An arginine in a loop of the target, single-strand DNA-binding protein (RFA1, RPA1), lay between the heavy and light chains of the starting antibody Fv. All structures and binding effects described here were inferred by computation, not observed.

Target sequence: MTTIDEAKNMRSGINVEGTVERKSEVRNVNTKAGSTVDVADAMLVDNGMEIKITLWAEDANNIQNGDKIKIENGYTNEFKGEVQLGKGKFGKLEKI

Starting design: VH: QLQLQESGPGLVKPSETLTLTCTVSGGSVDTEYTFWVWIRQPPGKGLEWIGHIFGGEPPNYNPSLKSRVTVSVDTSKNQFSLKLNSVAATDTALYYCAREISNKDRSGIDIWGQGTLVTVSS VL: QSALTQPASVSGSPGQSITISCTGTSSDIGNSNLVSWYQQHPGKAPELMIYKVSKRPSGVSDRFSGSKSGNTASLTISGLQAEDEADYYCSSLGSGRRIVFGGGTKLTVL

Folding the sequences together gives this model.
Amino acid sequence: MTTIDEAKNMRSGINVEGTVERKSEVRNVNTKAGSTVDVADAMLVDNGMEIKITLWAEDANNIQNGDKIKIENGYTNEFKGEVQLGKGKFGKLEKI
Amino acid sequence: QLQLQESGPGLVKPSETLTLTCTVSGGSVDTEYTFWVWIRQPPGKGLEWIGHIFGGEPPNYNPSLKSRVTVSVDTSKNQFSLKLNSVAATDTALYYCAREISNKDRSGIDIWGQGTLVTVSS
Amino acid sequence: QSALTQPASVSGSPGQSITISCTGTSSDIGNSNLVSWYQQHPGKAPELMIYKVSKRPSGVSDRFSGSKSGNTASLTISGLQAEDEADYYCSSLGSGRRIVFGGGTKLTVL
Repeated sequence: MTTIDEAKNMRSGINVEGTVERKSEVRNVNTKAGSTVDVADAMLVDNGMEIKITLWAEDANNIQNGDKIKIENGYTNEFKGEVQLGKGKFGKLEKI
Repeated sequence: QLQLQESGPGLVKPSETLTLTCTVSGGSVDTEYTFWVWIRQPPGKGLEWIGHIFGGEPPNYNPSLKSRVTVSVDTSKNQFSLKLNSVAATDTALYYCAREISNKDRSGIDIWGQGTLVTVSS
Repeated sequence: QSALTQPASVSGSPGQSITISCTGTSSDIGNSNLVSWYQQHPGKAPELMIYKVSKRPSGVSDRFSGSKSGNTASLTISGLQAEDEADYYCSSLGSGRRIVFGGGTKLTVL
């Protein structure tokens, strides 16, 4: 496990835990493949540190504010000037 | 061992689109911890990052090139590609494809192709 | 103009130590541990010498070391040898998740 602040200095292979806060409304967006997928944004908070996360597909609907989650093999990217954590293609997200 | 080889035209006319392909051998283009990178170096000048892509995630681009550049992956051919639209003489450079690794132990661009010279000229 | 500032050239005699500096912003250097150094011989692709500020890949001589203080990263080459004559580039990954390179430093071994 890494801290949330350590995760901000990593690109991939990120293993973090935290509590979900400030989840956005779920929205449905188009994919490159021509289908649609649900997405929501939230904050992952642990020990006074926080990072923006993106919740895709079933995670967008199943994960709620107050849930404690673990992300394994996550990755970070940037969107609109902000570092964001996602599980990505190679990662896993689960309630704990 | 993972190896990278650039392919594409050596000469491109101004205003046309440059397309380069990087063939990945000794490994899969669809691999964890791995960012597929394009970098260029104008003759006698320094290195300039063009962009990169991780898995199927949206690519990141150099802001100075963002309006003209597309980086993509083709898993069926085990390749990743660069398109640069509306080229000019200032796009003449040696173009490298590269692998950046990033996990708890390693980081940095540790595998480079040989580079391919692209000249933009009438 | 490069986002990271390096001296255009440095020189040293065989056996000496030299240091190449790389100065950037707090977001590119000061608060980032994703700083790397590359060596490029003429006609060759760059080779990774240092990553995460101070770590060496397998096969890179321990004569090469890296460090950081404030917004300046440094590459130090001890026991300078003729084969060390090359161009050297620093790079970092900042908060924008883009790779930035220094302008490069030509090392001459006299």

With each chain numbered sequentially, this residue was target Arg11. It formed a salt bridge with heavy-chain Glu100 and rested against heavy-chain Phe35 and light-chain Leu34 and Leu93. Each round modified the best design so far, and replacements were kept only where stated.

Round 1 combined heavy-chain Phe35Tyr and Ser102Arg. The phenylalanine had packed against target Arg11 and Ser12, and the serine had made a backbone hydrogen bond to Ser12. The pair was predicted to leave the binder holding the target far less tightly. No reliable pose emerged, so crowding near target Arg11 was only a conjecture.

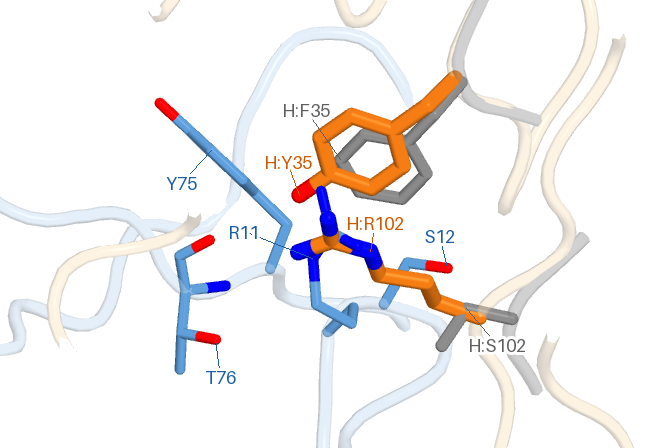
Heavy-chain Phe35Tyr and Ser102Arg are overlaid on the earlier pose, with old side chains gray, new ones orange, and target Arg11, Ser12, Tyr75 and Thr76 blue. These views use one predicted model apiece and draw its polar contacts as dashes; the description keeps to bonds found in a majority of the models.

Round 2 paired heavy-chain Tyr33Asn with light-chain Asn31Lys. The tyrosine had lain against target Gly13 and Asn73, while the light-chain asparagine grazed Asn9. Predicted binding went up, and both replacements were kept. Heavy-chain Asn33 hydrogen-bonded to target Ser12 and the Gly13 backbone, while the lysine stayed peripheral. A small amide plausibly suited this polar loop, although neither change was tested alone.

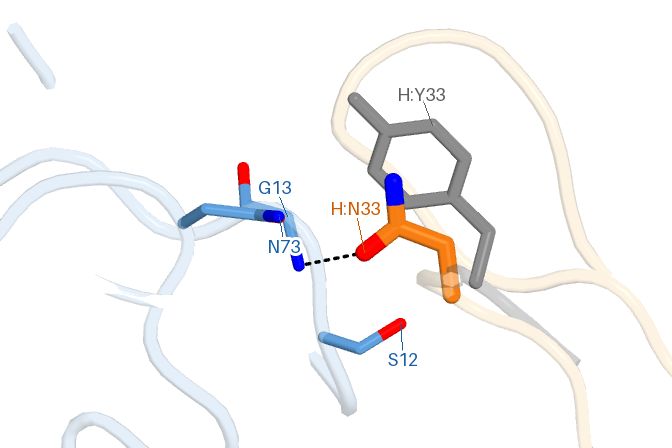
Heavy-chain Tyr33Asn is shown with target Ser12, Gly13 and Asn73.

Round 3 introduced heavy-chain Gly55Leu, at the edge of target Lys89 and Phe90, and light-chain Arg97Leu. The arginine had hydrogen-bonded to target Lys8, Met10, Arg11 and Thr76. In the model, the pair seemed unfavorable to binding. Heavy-chain Leu55 made little contact, and light-chain Leu97 packed against target Thr76, Asn77 and Val83, probably a poor exchange for the hydrogen bonds.

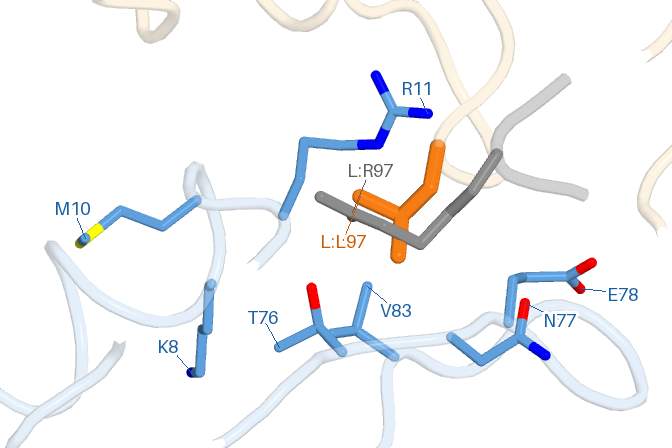
Light-chain Arg97Leu is shown with target Lys8, Met10, Thr76 and Val83.

Round 4 combined light-chain Arg97Leu, at the same hydrogen-bonding position, with heavy-chain Lys104Gly, where the lysine had brushed target Met10. Our model estimated that binding was greatly diminished. The glycine made no lasting contact, and the leucine again offered only packing, suggesting that the target's backbone here favored hydrogen-bond donors.

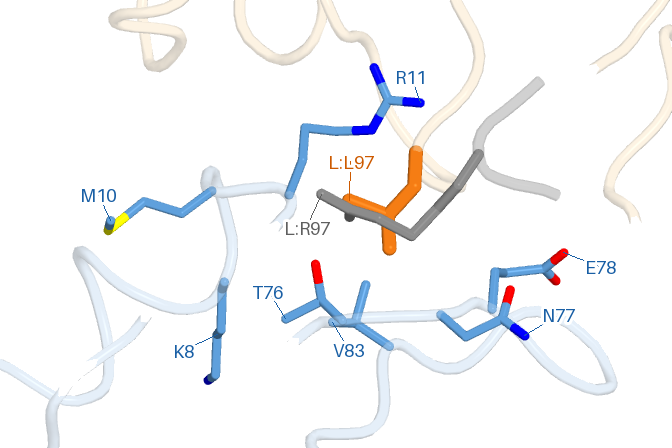
Light-chain Arg97Leu appears beside target Lys8, Met10, Thr76 and Asn77.

Round 5 made heavy-chain Ile53Leu, at a position without steady target contact, and light-chain Gly96Gln, where the backbone had hydrogen-bonded to target Glu78. Compared with the best design so far, the variant showed a predicted loss of affinity. The leucine stayed uninvolved, and the glutamine lost the bond, perhaps by altering the loop's shape.

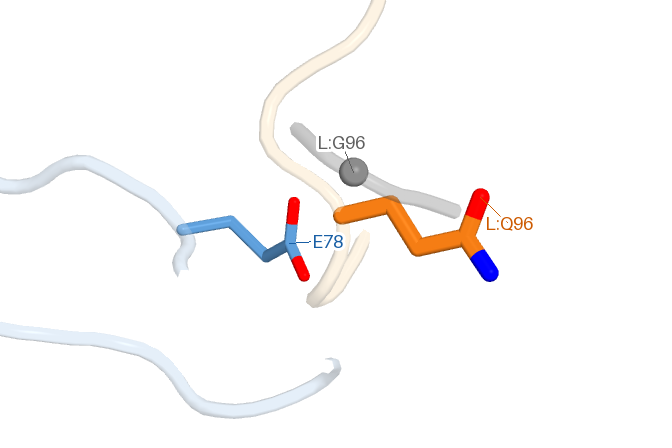
Light-chain Gly96Gln is shown with target Glu78.

Round 6 tested heavy-chain Glu100Asp, at the salt bridge to target Arg11, and light-chain Gly96Glu, at the backbone bond to target Glu78. These rendered the binder about equally potent in predicted binding. Both interactions survived. The new glutamate also bonded to the backbone of target Lys80 and Gly81, a gain possibly offset by repulsion from Glu78.

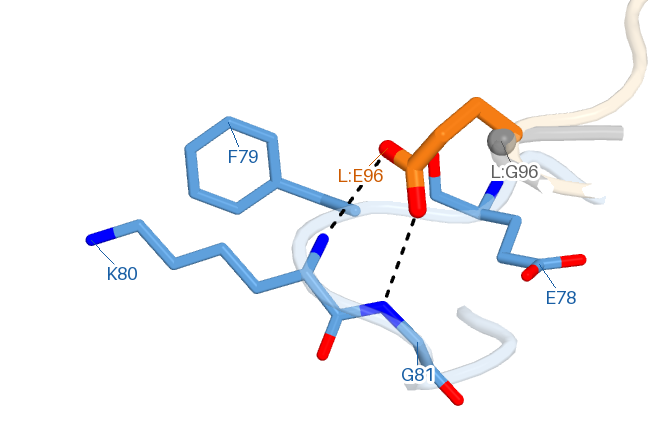
Light-chain Gly96Glu is shown with target Glu78, Phe79, Lys80 and Gly81.

Round 7 paired heavy-chain Thr31Ser with light-chain Leu93Pro. The threonine had skimmed target Phe90, and the leucine had packed against Arg11. The variant was predicted to bind less tightly. The serine remained marginal and the proline made no steady contact, which may have left target Arg11 less well enclosed.

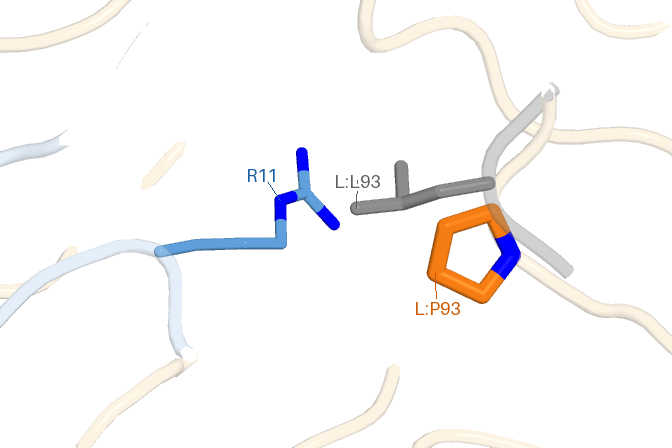
Light-chain Leu93Pro appears beside target Arg11.

Round 8 introduced heavy-chain Lys104Phe and light-chain Gly94Arg, at positions in faint contact with target Met10 and Glu78, respectively. Computed binding went sharply down. The phenylalanine reached target Thr2, but the new arginine found no stable partner. Light-chain Arg97 lost its bonds to target Met10 and Arg11, suggesting a disturbed binder loop.

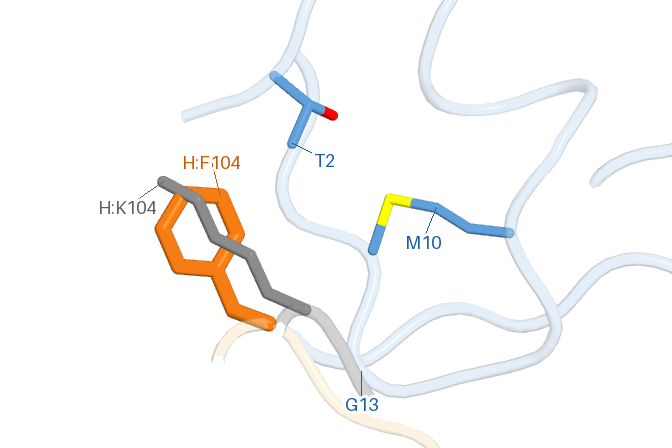
Heavy-chain Lys104Phe is shown with target Thr2, Met10 and Gly13.

Round 9 made light-chain Leu34Ile and Leu93Ile, where both leucines had rested against target Arg11. The changes seemed largely inconsequential for modelled binding. Both isoleucines kept that contact, so either aliphatic shape apparently served.

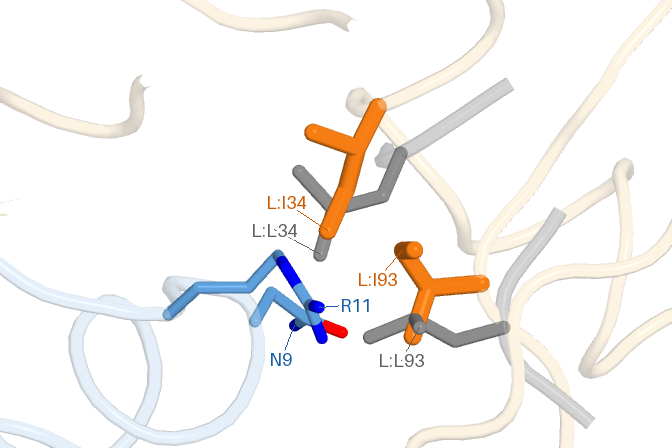
Light-chain Leu34Ile and Leu93Ile are shown with target Asn9 and Arg11.

Round 10 combined heavy-chain Thr31Trp, on the fringe of target Phe90, with heavy-chain Asn33Thr, at the hydrogen bonds to target Ser12 and Gly13. Our model estimated a large drop in binding. The tryptophan added little contact, and the new threonine merely packed against target Ser12, probably unable to reproduce the amide's bonding geometry.

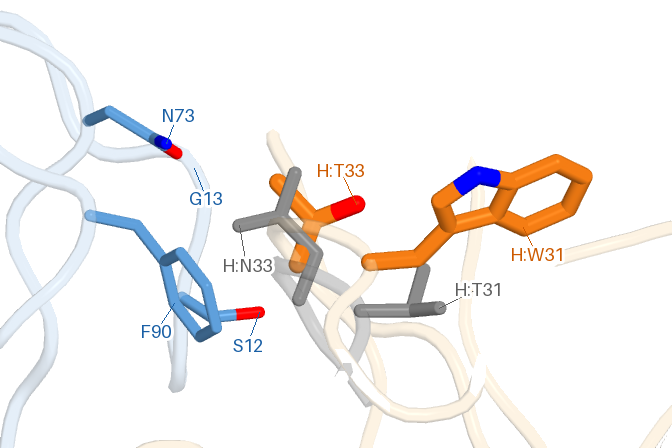
Heavy-chain Asn33Thr and Thr31Trp are shown with target Ser12, Gly13, Asn73 and Phe90.

Round 11 tested heavy-chain Asp30Arg and light-chain Gly94Ile. The aspartate had formed a salt bridge with target Lys89, and the glycine had grazed Glu78. Against the best design so far, the variant showed a large predicted loss of affinity. The isoleucine made no steady contact and the salt bridge vanished, with a positive charge presumably ill suited near the target lysine.

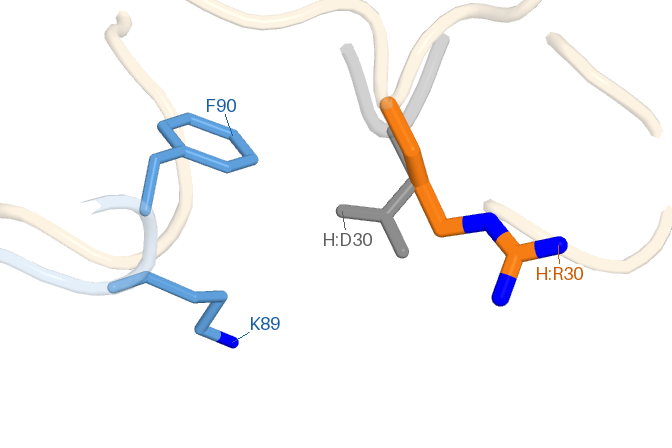
Heavy-chain Asp30Arg appears beside target Lys89 and Phe90.

Round 12 paired heavy-chain Asn33Asp, at the bonds to target Ser12 and Gly13, with light-chain Gly96Glu, at the bond to target Glu78. The pair was predicted to render the binder far less potent. All these bonds disappeared. The glutamate had been tolerated alongside another partner in round 6, so suspicion fell tentatively on the aspartate, which lacks asparagine's side-chain donor.

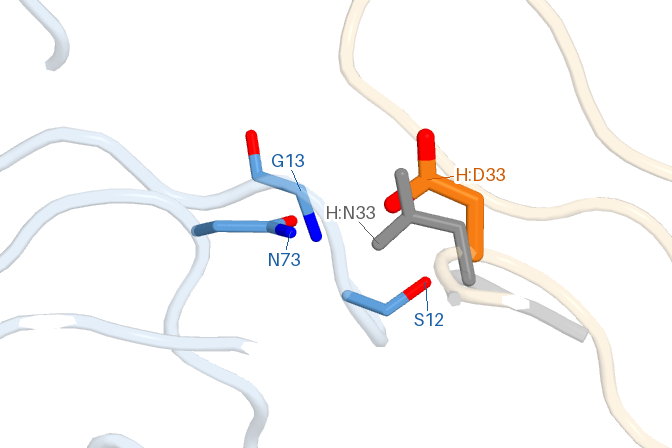
Heavy-chain Asn33Asp is shown with target Ser12, Gly13 and Asn73.

Round 13 combined heavy-chain Gly55Leu and Glu100Asp. The glycine had scarcely reached target Lys89 and Phe90, and the glutamate had paired with Arg11. The variant was predicted to bind more tightly, and both replacements were kept. The leucine now packed against target Lys89 and Phe90, heavy-chain Phe54 regained contact with that target ring, and the aspartate preserved the salt bridge. Added nonpolar burial was a plausible cause, though each replacement had appeared earlier in a pair that brought no gain.

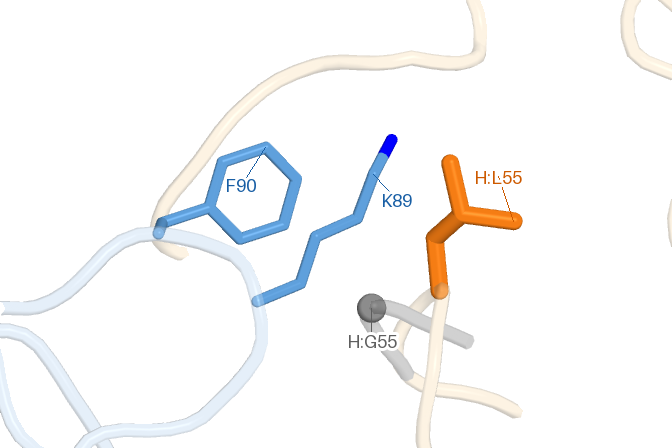
Heavy-chain Gly55Leu is shown with target Lys89 and Phe90.

Round 14 introduced light-chain Ser95Phe and Gly96Leu. The serine had brushed target Glu78, to which the glycine's backbone was bonded. Predicted binding fell steeply. The phenylalanine packed against target Lys8 and Val83 and the leucine against Glu78, but the backbone bond was lost. Bulk may have compromised the loop's fit.

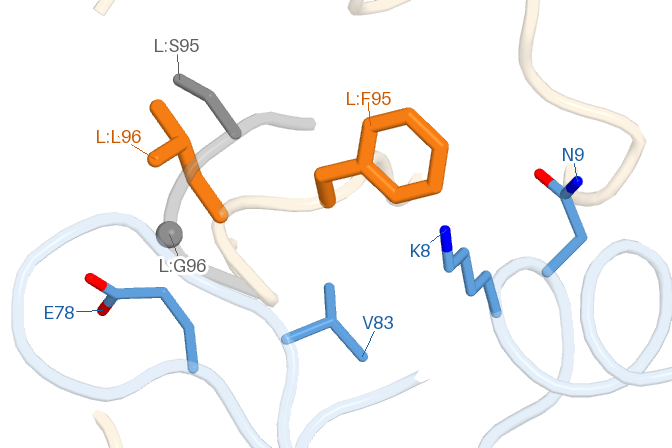
Light-chain Ser95Phe and Gly96Leu appear with target Lys8, Asn9, Glu78 and Val83, the old binder overlaid on the new pose.

Round 15 made heavy-chain Asp30Leu, at the salt bridge to target Lys89, and light-chain Asn33His, at a glancing contact with target Asn9. The pair seemed unfavorable to computed binding. The histidine packed against target Asn9, apparently too little to repay the lost charge pair, and the leucine only skimmed Phe90.

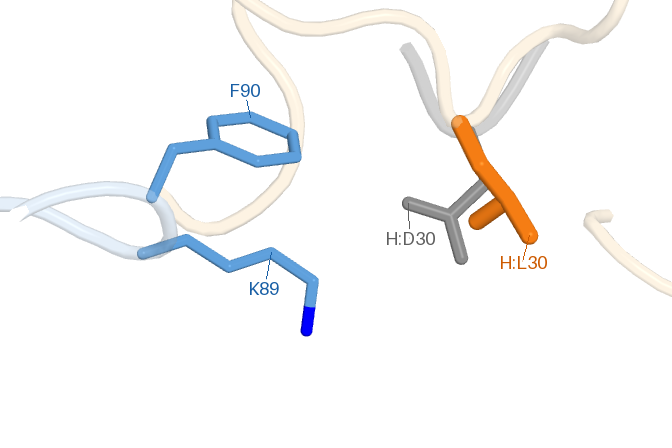
Heavy-chain Asp30Leu appears beside target Lys89 and Phe90.

Round 16 combined heavy-chain Asp30Leu, at the same salt bridge, with heavy-chain Phe35Ile, where the ring had lain against target Arg11 and Tyr75. Our model estimated that binding was greatly diminished. The leucine packed against target Lys89 and Phe90, and the isoleucine kept the ring's partners. The missing salt bridge and lost light-chain contacts with target Met10 and Arg11 may both have contributed.

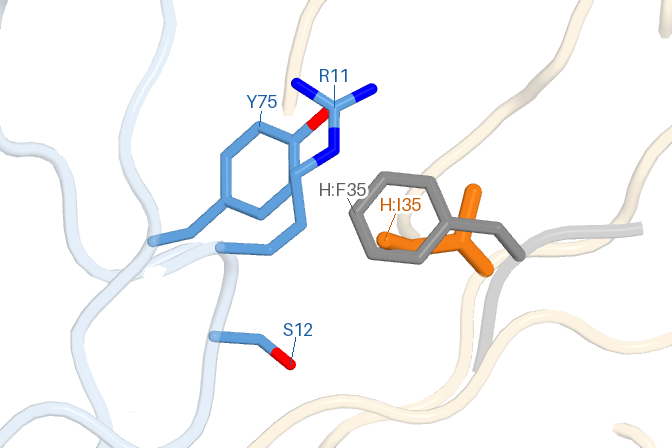
Heavy-chain Phe35Ile is shown with target Arg11, Ser12 and Tyr75.

Round 17 tested heavy-chain Thr31Trp, at the margin of target Phe90, and heavy-chain Phe35Glu, at the ring against target Arg11 and Tyr75. Relative to the best design so far, the variant showed a large loss of predicted affinity. The tryptophan stayed marginal, while the glutamate formed a salt bridge with target Arg11 and a hydrogen bond to Tyr75. These perhaps failed to repay the burial of a charge, and heavy-chain Asp30 also lost its salt bridge.

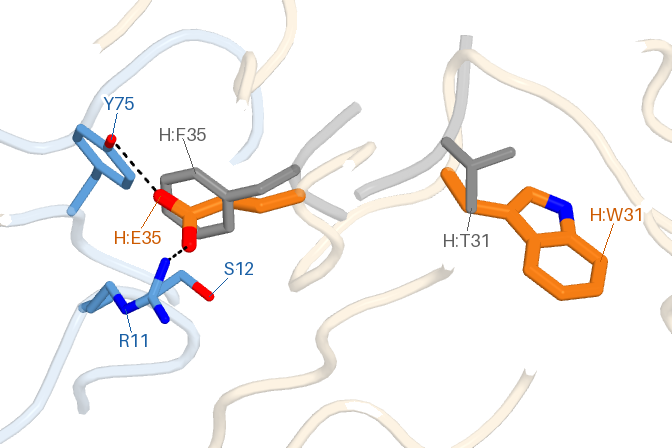
Heavy-chain Phe35Glu and Thr31Trp are shown with target Arg11, Ser12 and Tyr75.

The best design overall came from round 13 and carried heavy-chain Tyr33Asn, Gly55Leu and Glu100Asp with light-chain Asn31Lys. It was predicted to bind far better than the starting design, with a confidently modelled interface.

Final design: VH: QLQLQESGPGLVKPSETLTLTCTVSGGSVDTENTFWVWIRQPPGKGLEWIGHIFLGEPPNYNPSLKSRVTVSVDTSKNQFSLKLNSVAATDTALYYCARDISNKDRSGIDIWGQGTLVTVSS VL: QSALTQPASVSGSPGQSITISCTGTSSDIGKSNLVSWYQQHPGKAPELMIYKVSKRPSGVSDRFSGSKSGNTASLTISGLQAEDEADYYCSSLGSGRRIVFGGGTKLTVL

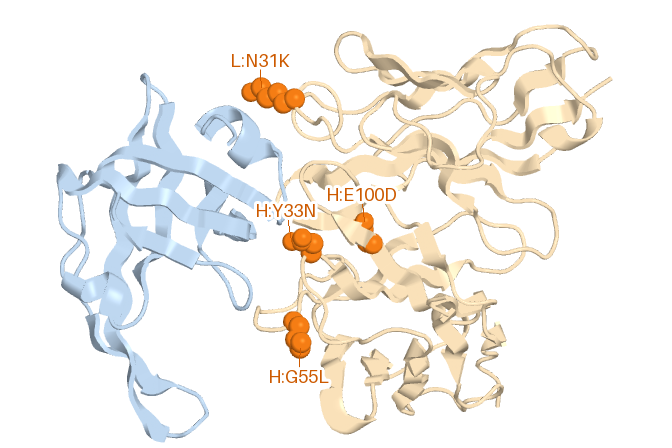
The whole final complex is shown with the target pale blue, the binder pale orange, and side chains that differ from the start as orange spheres.

The predictions favored enclosing target Arg11 with an acidic residue at heavy-chain 100, phenylalanine at heavy-chain 35, and leucine or isoleucine at light-chain 34 and 93. They also favored asparagine at heavy-chain 33 for target Ser12 and Gly13, aspartate at heavy-chain 30 for target Lys89, and nonpolar packing on target Phe90 from heavy-chain Phe54 and Leu55. Light-chain Arg97 supplied donors to the target backbone, and light-chain Gly96 held a backbone bond to target Glu78.

Because replacements came in pairs, these individual preferences remained inferences. The changes to avoid were trading hydrogen bonds or salt bridges for nonpolar contact, replacing heavy-chain Phe35, putting proline at light-chain 93, and adding bulk at light-chain 94 or 95.